A binder for this site on the Akkermansia 8-oxo-dGTP diphosphatase faced a mixed chemical problem: leucine and phenylalanine side chains lay beside exposed backbone groups, proline-containing loops and arginines. Covering such a surface removes water from nonpolar and polar groups alike, and the binder must offer each something in return.

Target sequence: MRRLPAGQSRRTPGQDRTHRLRRPGYGNPHHQPAYPGFSRTMNTLDVCCALIELPAARGPLLLGAKKKTGQSNGLLYEFPGGKVEPGENARHAVIREIREELGCPVFPVRMLTPVRHREPERIIRLIPFLCRLELCALPRPLEHENLGFFSRRTLEELPWAPADRLVLKEWLEEHR

Starting minibinder, 70 residues: MPEWLILSEEAYQRIKSDKKLVEKLRKAAEENNIAKVQALLIRNFGDIVGLNEEVVPTLEDVKAFVRSLL

Modelled complex:
Amino acid sequence: MRRLPAGQSRRTPGQDRTHRLRRPGYGNPHHQPAYPGFSRTMNTLDVCCALIELPAARGPLLLGAKKKTGQSNGLLYEFPGGKVEPGENARHAVIREIREELGCPVFPVRMLTPVRHREPERIIRLIPFLCRLELCALPRPLEHENLGFFSRRTLEELPWAPADRLVLKEWLEEHR
Amino acid sequence: MPEWLILSEEAYQRIKSDKKLVEKLRKAAEENNIAKVQALLIRNFGDIVGLNEEVVPTLEDVKAFVRSLL
């Protein structure tokens, strides 16, 4: 299943990188009838993100992406990524999303601990991947206000989106 | 020297003299691409250039540095 430029994750409903937090229908079941065990649970939306490292002499730097003004959580920093599409695994989704948003390939090394973030209409499950840039790849801010590489100390000072700050916490603990 | 970098005058002159790198830096700055400027500096001169861990650069800080190389 390939995401097309049909605008699902790139639509302009006025929301941030997952823009589609408020996607019509959500793709997830609600109001679905079921036989024994019927449940009207909140939809869970899987969203991947990439913690992209740049090796440096005093330890790895981590890419932060500043959201554009007017998006949900505008001007906050996030780890770039997007919705996992139906039939797509999260590892493939993060590679696809980074190519779309940064114009470059990345290599997911391992998955970090997923984070759940409750919203009024759904639960966001943020699935983070530690990634390396391929040799000579240079990221471009195709969908963000800005991109930067940050050290451990400056990462702590950035205004992160709430779910992304929880993901950052794990990375910071591993790089004490 | 720019506050957001750790570099000596010698390192600055080595960067400035690398005209191919300076052209890449100029293009990255025109794209408003802080990350690309940082990656170009670290990958090519990371042994003599570092990022100041106490400073988050603004876009204008980065552009001013790149302009100084031209």

All structures and effects on binding were computed, so they are plausible estimates and not measurements. Each step compared one mutation with the parent, the best design up to that point. Mutated residues always belong to the binder.

## Step 1: Position 53

Glu53→Leu made predicted binding far weaker. The loop glutamate had formed a salt bridge with target Arg58, which leucine could not do. The variant had no reliable modelled pose, so lost charge pairing was a likely but unconfirmed cause.

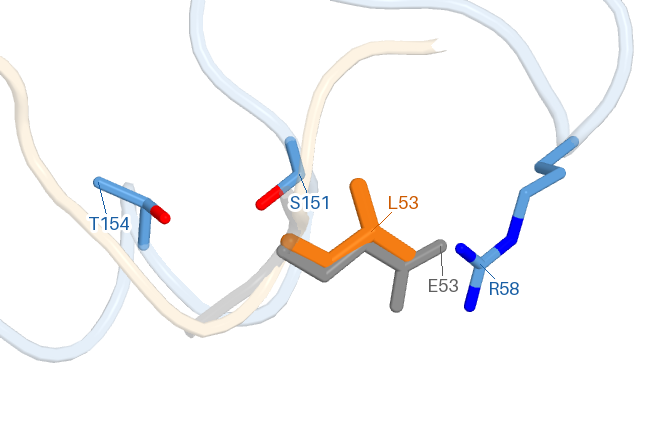
Glu53→Leu near target Arg58, Ser151 and Thr154, with the old side chain gray, the new one orange and target residues blue. Here and below, any dashes link polar atoms that lie close in one sampled model; the description keeps to bonds found in a majority of the models.

## Step 2: Position 56

Val56→Tyr underperformed the parent in silico. From its loop, valine had rested against target Phe150, Thr154 and Leu158. The much larger tyrosine may not have fitted there, although the complex was too uncertain to show its contacts.

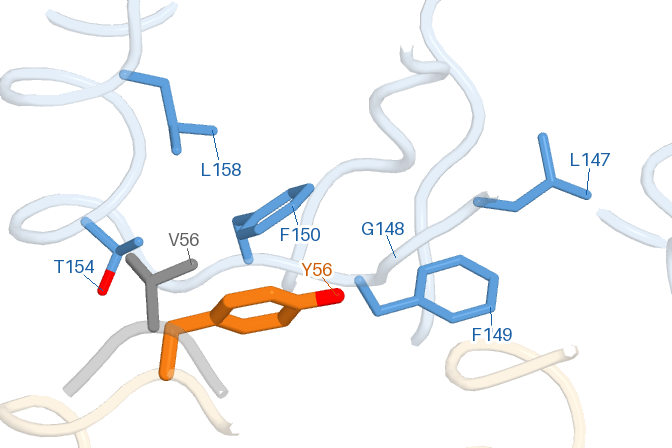
Val56→Tyr beside target Phe150, Thr154 and Leu158.

## Step 3: Position 33

Asn33→Ser strengthened predicted binding and was carried forward. Both loop residues hydrogen-bonded to the backbone of target Pro139 and touched Pro141, so the contacts did not explain the gain. Serine may have made the same bond with less side-chain motion to restrain.

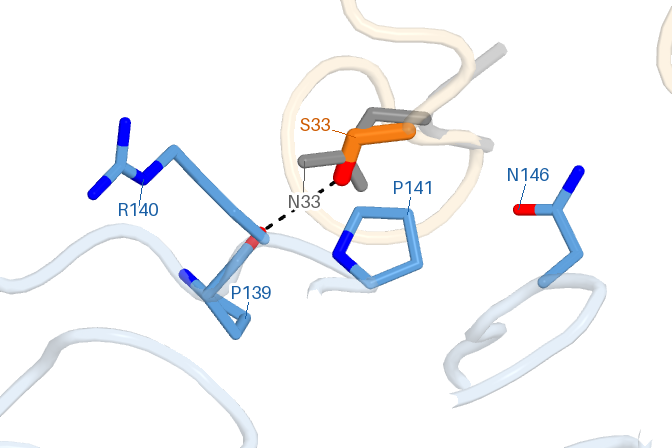
Asn33→Ser beside target Pro139 and Pro141.

## Step 4: Position 33

With Ser33→Trp, predicted binding was much weaker. Tryptophan kept the hydrogen bond and spread across the target loop from Leu138 to Pro141, but binder Ala35 lost contact with target Gly148, and binder Leu40 with target Leu138. The bulky ring probably gained its contacts by displacing the neighbouring helix 3.

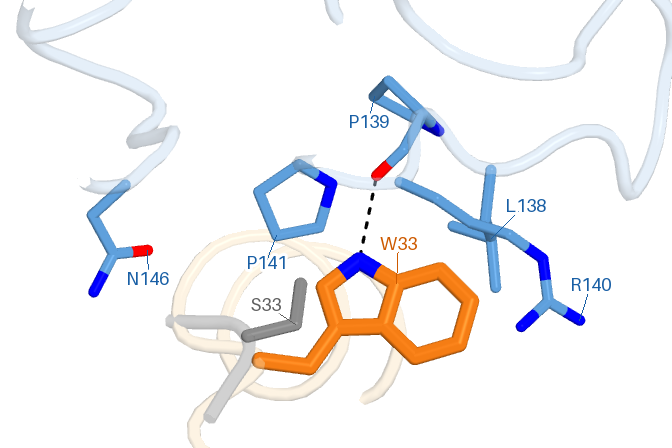
Ser33→Trp with target Leu138, Pro139, Arg140 and Pro141.

## Step 5: Position 50

Gly50→Glu outperformed the parent in silico and was kept. Glycine had made no consistent contact, whereas glutamate reached from the loop to form a salt bridge with target Arg58. Binder Glu53 lost its own bridge to that arginine, while binder Glu31 gained one to target Arg140. The benefit plausibly came from giving position 50 a side chain that could engage the target.

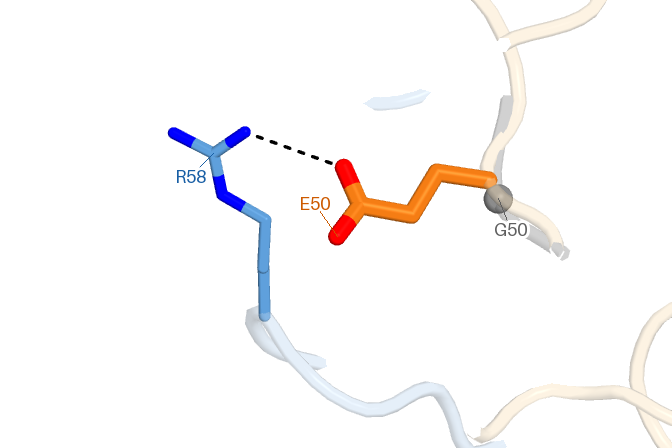
Gly50→Glu beside target Arg58.

## Step 6: Position 36

Predicted binding was stronger after Lys36→Ala, and this variant became the parent. Both residues lay against target Leu138 from helix 3. Nearby, binder Ala35 gained contact with target Pro139, and binder Ser33 lost contact with target Pro141. Alanine favors helices, and removing a positive charge near target Arg140 may also have helped.

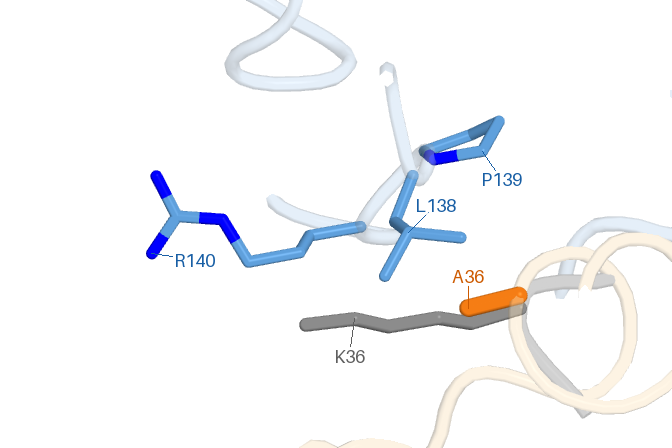
Lys36→Ala with target Leu138, Pro139 and Arg140.

## Step 7: Position 35

Ala35→Val weakened predicted binding. In helix 3, alanine had nestled against target Pro139 and the Leu147–Phe149 strand, its backbone hydrogen-bonded to that of Leu147. Valine added contact with target Leu63 but lost the bond, and binder Ala39 parted from target Leu54. The branched side chain apparently held the helix away from the strand.

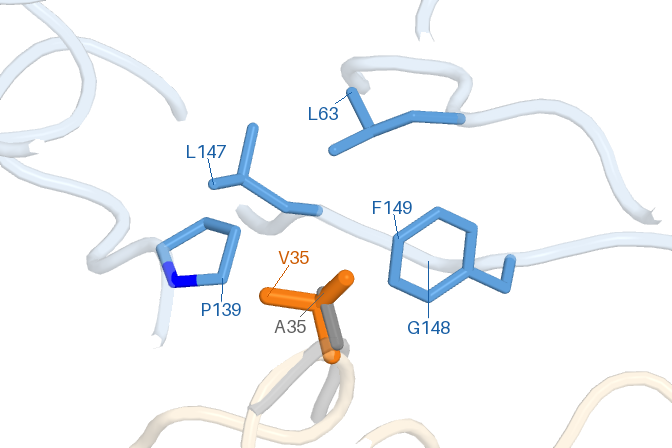
Ala35→Val among target Leu63, Pro139, Leu147 and Phe149.

## Step 8: Position 7

Leu7→Ile left predicted binding about the same and was not retained. Neither loop residue made lasting contact with the target, consistent with a neutral exchange. A new contact between binder Arg43 and target Leu133 brought no evident benefit.

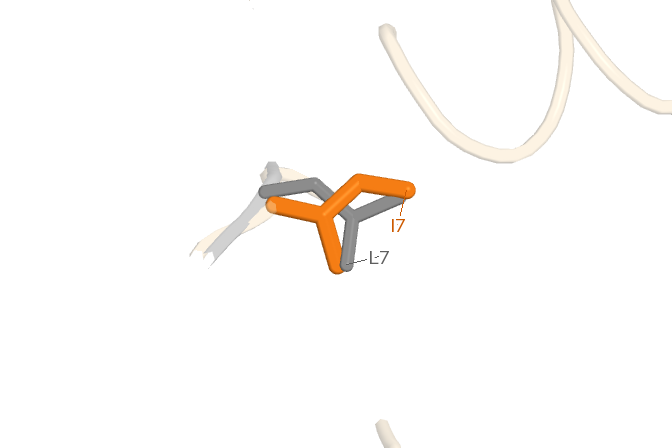
Leu7→Ile, with the old binder overlaid on the new pose and no target residue close enough to draw.

## Step 9: Position 35

The Ala35→Ile variant underperformed in silico. Like valine, isoleucine reached target Leu63 and forfeited the backbone hydrogen bond to Leu147. Binder Ile34 also lost touch with target Asn146, although binder Ser33 and Glu53 gained contacts. Together, the two replacements suggested that close backbone approach mattered more here than extra nonpolar surface.

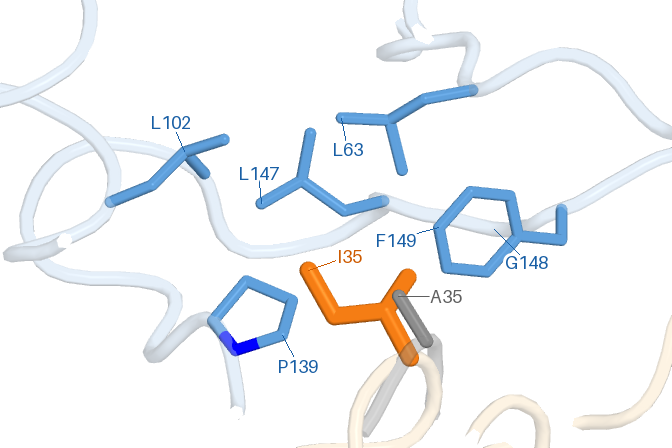
Ala35→Ile among target Leu63, Leu102, Leu147 and Phe149.

## Step 10: Position 40

Leu40→Phe performed about as well as the parent in silico, and leucine stayed. It had lain against target Leu138 from helix 3, whereas phenylalanine only grazed Cys136 and Ala137. Shifts elsewhere may have compensated: binder Glu31 met target Leu138, and binder Arg43 exchanged a hydrogen bond to the target backbone at Ala137 for one at Leu133.

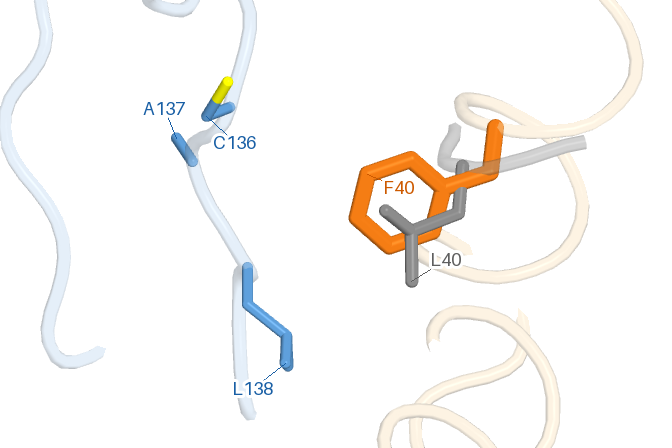
Leu40→Phe near target Cys136, Ala137 and Leu138.

## Step 11: Position 50

Predicted binding hardly changed with Glu50→Tyr, so glutamate remained. Tyrosine leaned against target Arg58 in place of the salt bridge, and binder Glu53 lost a hydrogen bond to target Ser151. Aromatic rings can associate favorably with arginine, which suggested that engaging Arg58 from here did not require a charge.

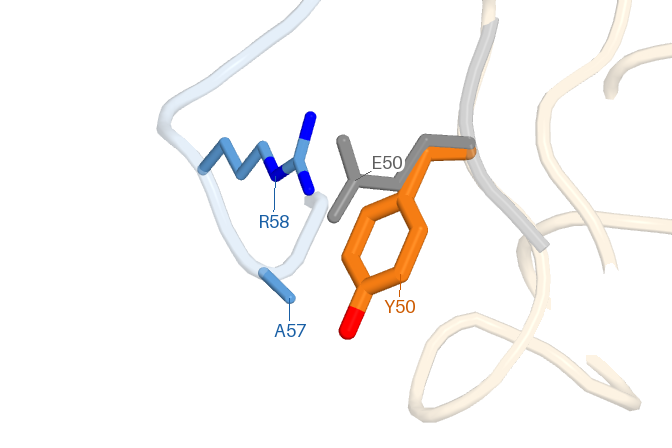
Glu50→Tyr beside target Ala57 and Arg58.

## Step 12: Position 53

Glu53→Asp roughly matched the parent in silico and was not adopted. In this parent, glutamate again bridged to target Arg58 and also hydrogen-bonded to Ser151. The shorter aspartate lost both interactions but formed a salt bridge with target Arg153 and kept the backbone hydrogen bond to Thr154. Set beside the leucine result, this pointed to a preference for an acid, with either arginine as partner.

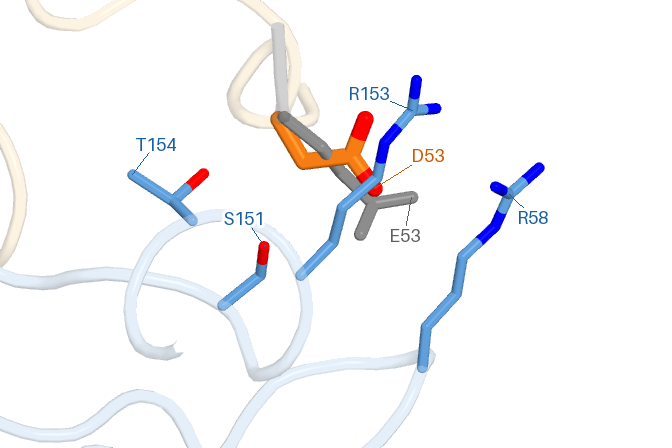
Glu53→Asp with target Arg58, Ser151, Arg153 and Thr154.

## Step 13: Position 56

Val56→Met gave weaker predicted binding. Valine touched only target Phe150 in this parent; methionine also reached Thr154 and Leu158, while binder Glu53 lost its hydrogen bond to target Ser151. As with tyrosine, a larger side chain may have disturbed the seating of the loop.

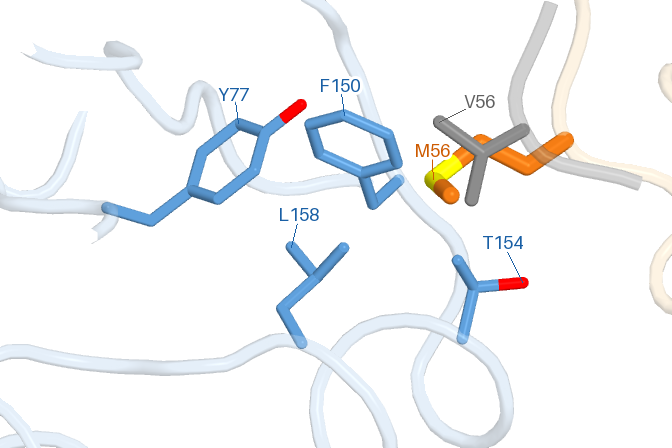
Val56→Met near target Tyr77, Phe150, Thr154 and Leu158.

## Step 14: Position 31

Glu31→Tyr had little effect on predicted binding and was set aside. In this parent, the helix 2 glutamate lay against target Arg140 without a salt bridge, and tyrosine did likewise. Binder Arg43 gained contact with target Leu133 as binder Ala35 lost it with target Pro139, perhaps an even trade.

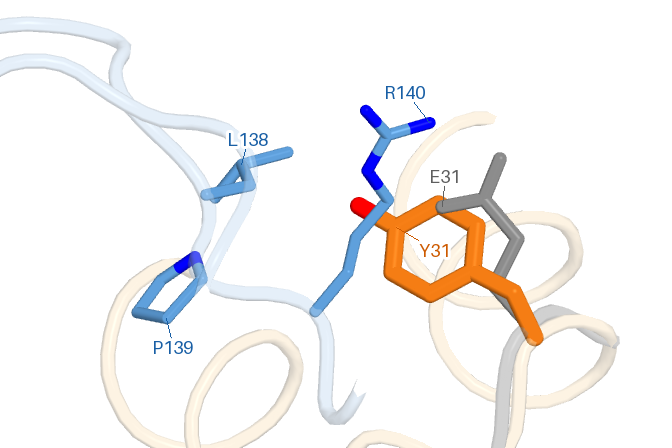
Glu31→Tyr beside target Leu138, Pro139 and Arg140.

## Step 15: Position 51

In silico, Leu51→Ile underperformed the parent. Both isomers touched target Leu61, but binder Ala35 lost contact with target Pro139, and binder Glu53 its hydrogen bond to target Ser151. Branching closer to the backbone may have reshaped the loop and shifted the binder.

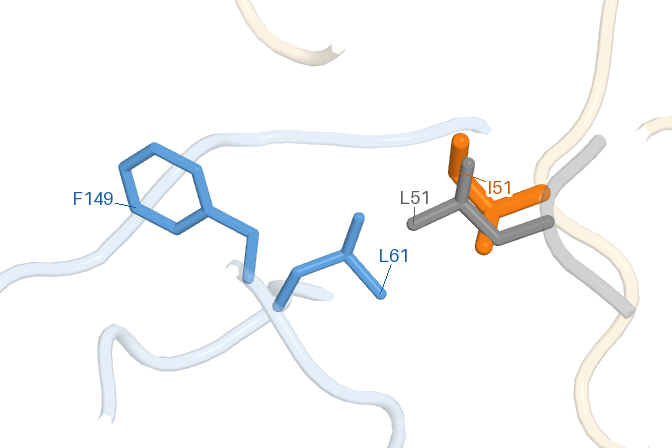
Leu51→Ile with target Leu61 and Phe149.

## Step 16: Position 31

After Glu31→Gln, predicted binding was essentially unchanged, and the parent stood. The neutral amide rested against target Arg140 just as the acid had. Along with the tyrosine result, this implied that charge contributed little at this position.

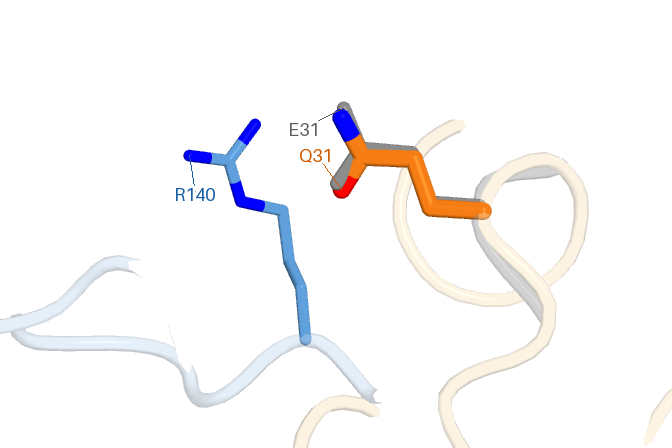
Glu31→Gln beside target Arg140.

## The resulting interface

The best design carried Asn33→Ser, Lys36→Ala and Gly50→Glu. It far outperformed the starting design in silico, and its interface was modelled with confidence.

Final sequence: MPEWLILSEEAYQRIKSDKKLVEKLRKAAEENSIAAVQALLIRNFGDIVELNEEVVPTLEDVKAFVRSLL

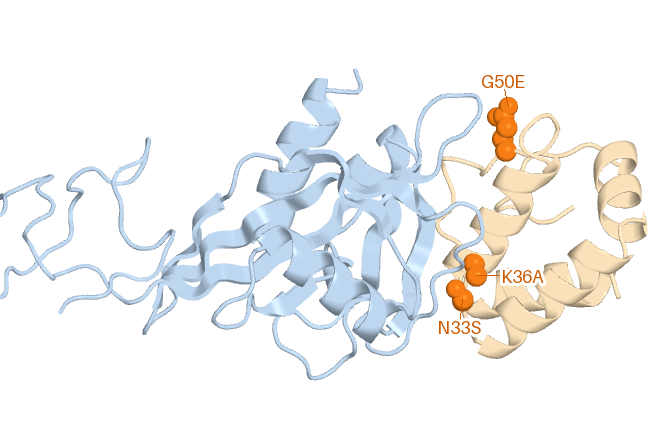
The final complex, with the target pale blue, the binder pale orange and side chains that differ from the start as orange spheres.

The predictions favored a binder whose helix 3 sat close against the target, with Ala35 and Gln38 hydrogen-bonding to the backbone of target Leu147 and Phe149, and Arg43 to that of the Glu134–Ala137 loop. Binder Ala39 and Ile42 covered target Leu54, though positions 38, 39, 42 and 43 were never varied. Small side chains did best near the start of the helix: serine at 33 and alanine at 35 and 36.

In the following binder loop, the predictions favored glutamate or tyrosine at 50 against target Arg58, leucine at 51, an acid at 53 and compact valine at 56; the unvaried Glu54 paired with target Arg153. Binder positions 7, 31 and 40 tolerated the replacements tried. The changes to avoid, on these predictions, were added bulk at 33, 35 or 56, lysine at 36, isoleucine at 51 and loss of the acid at 53, even where the new side chain touched more of the target.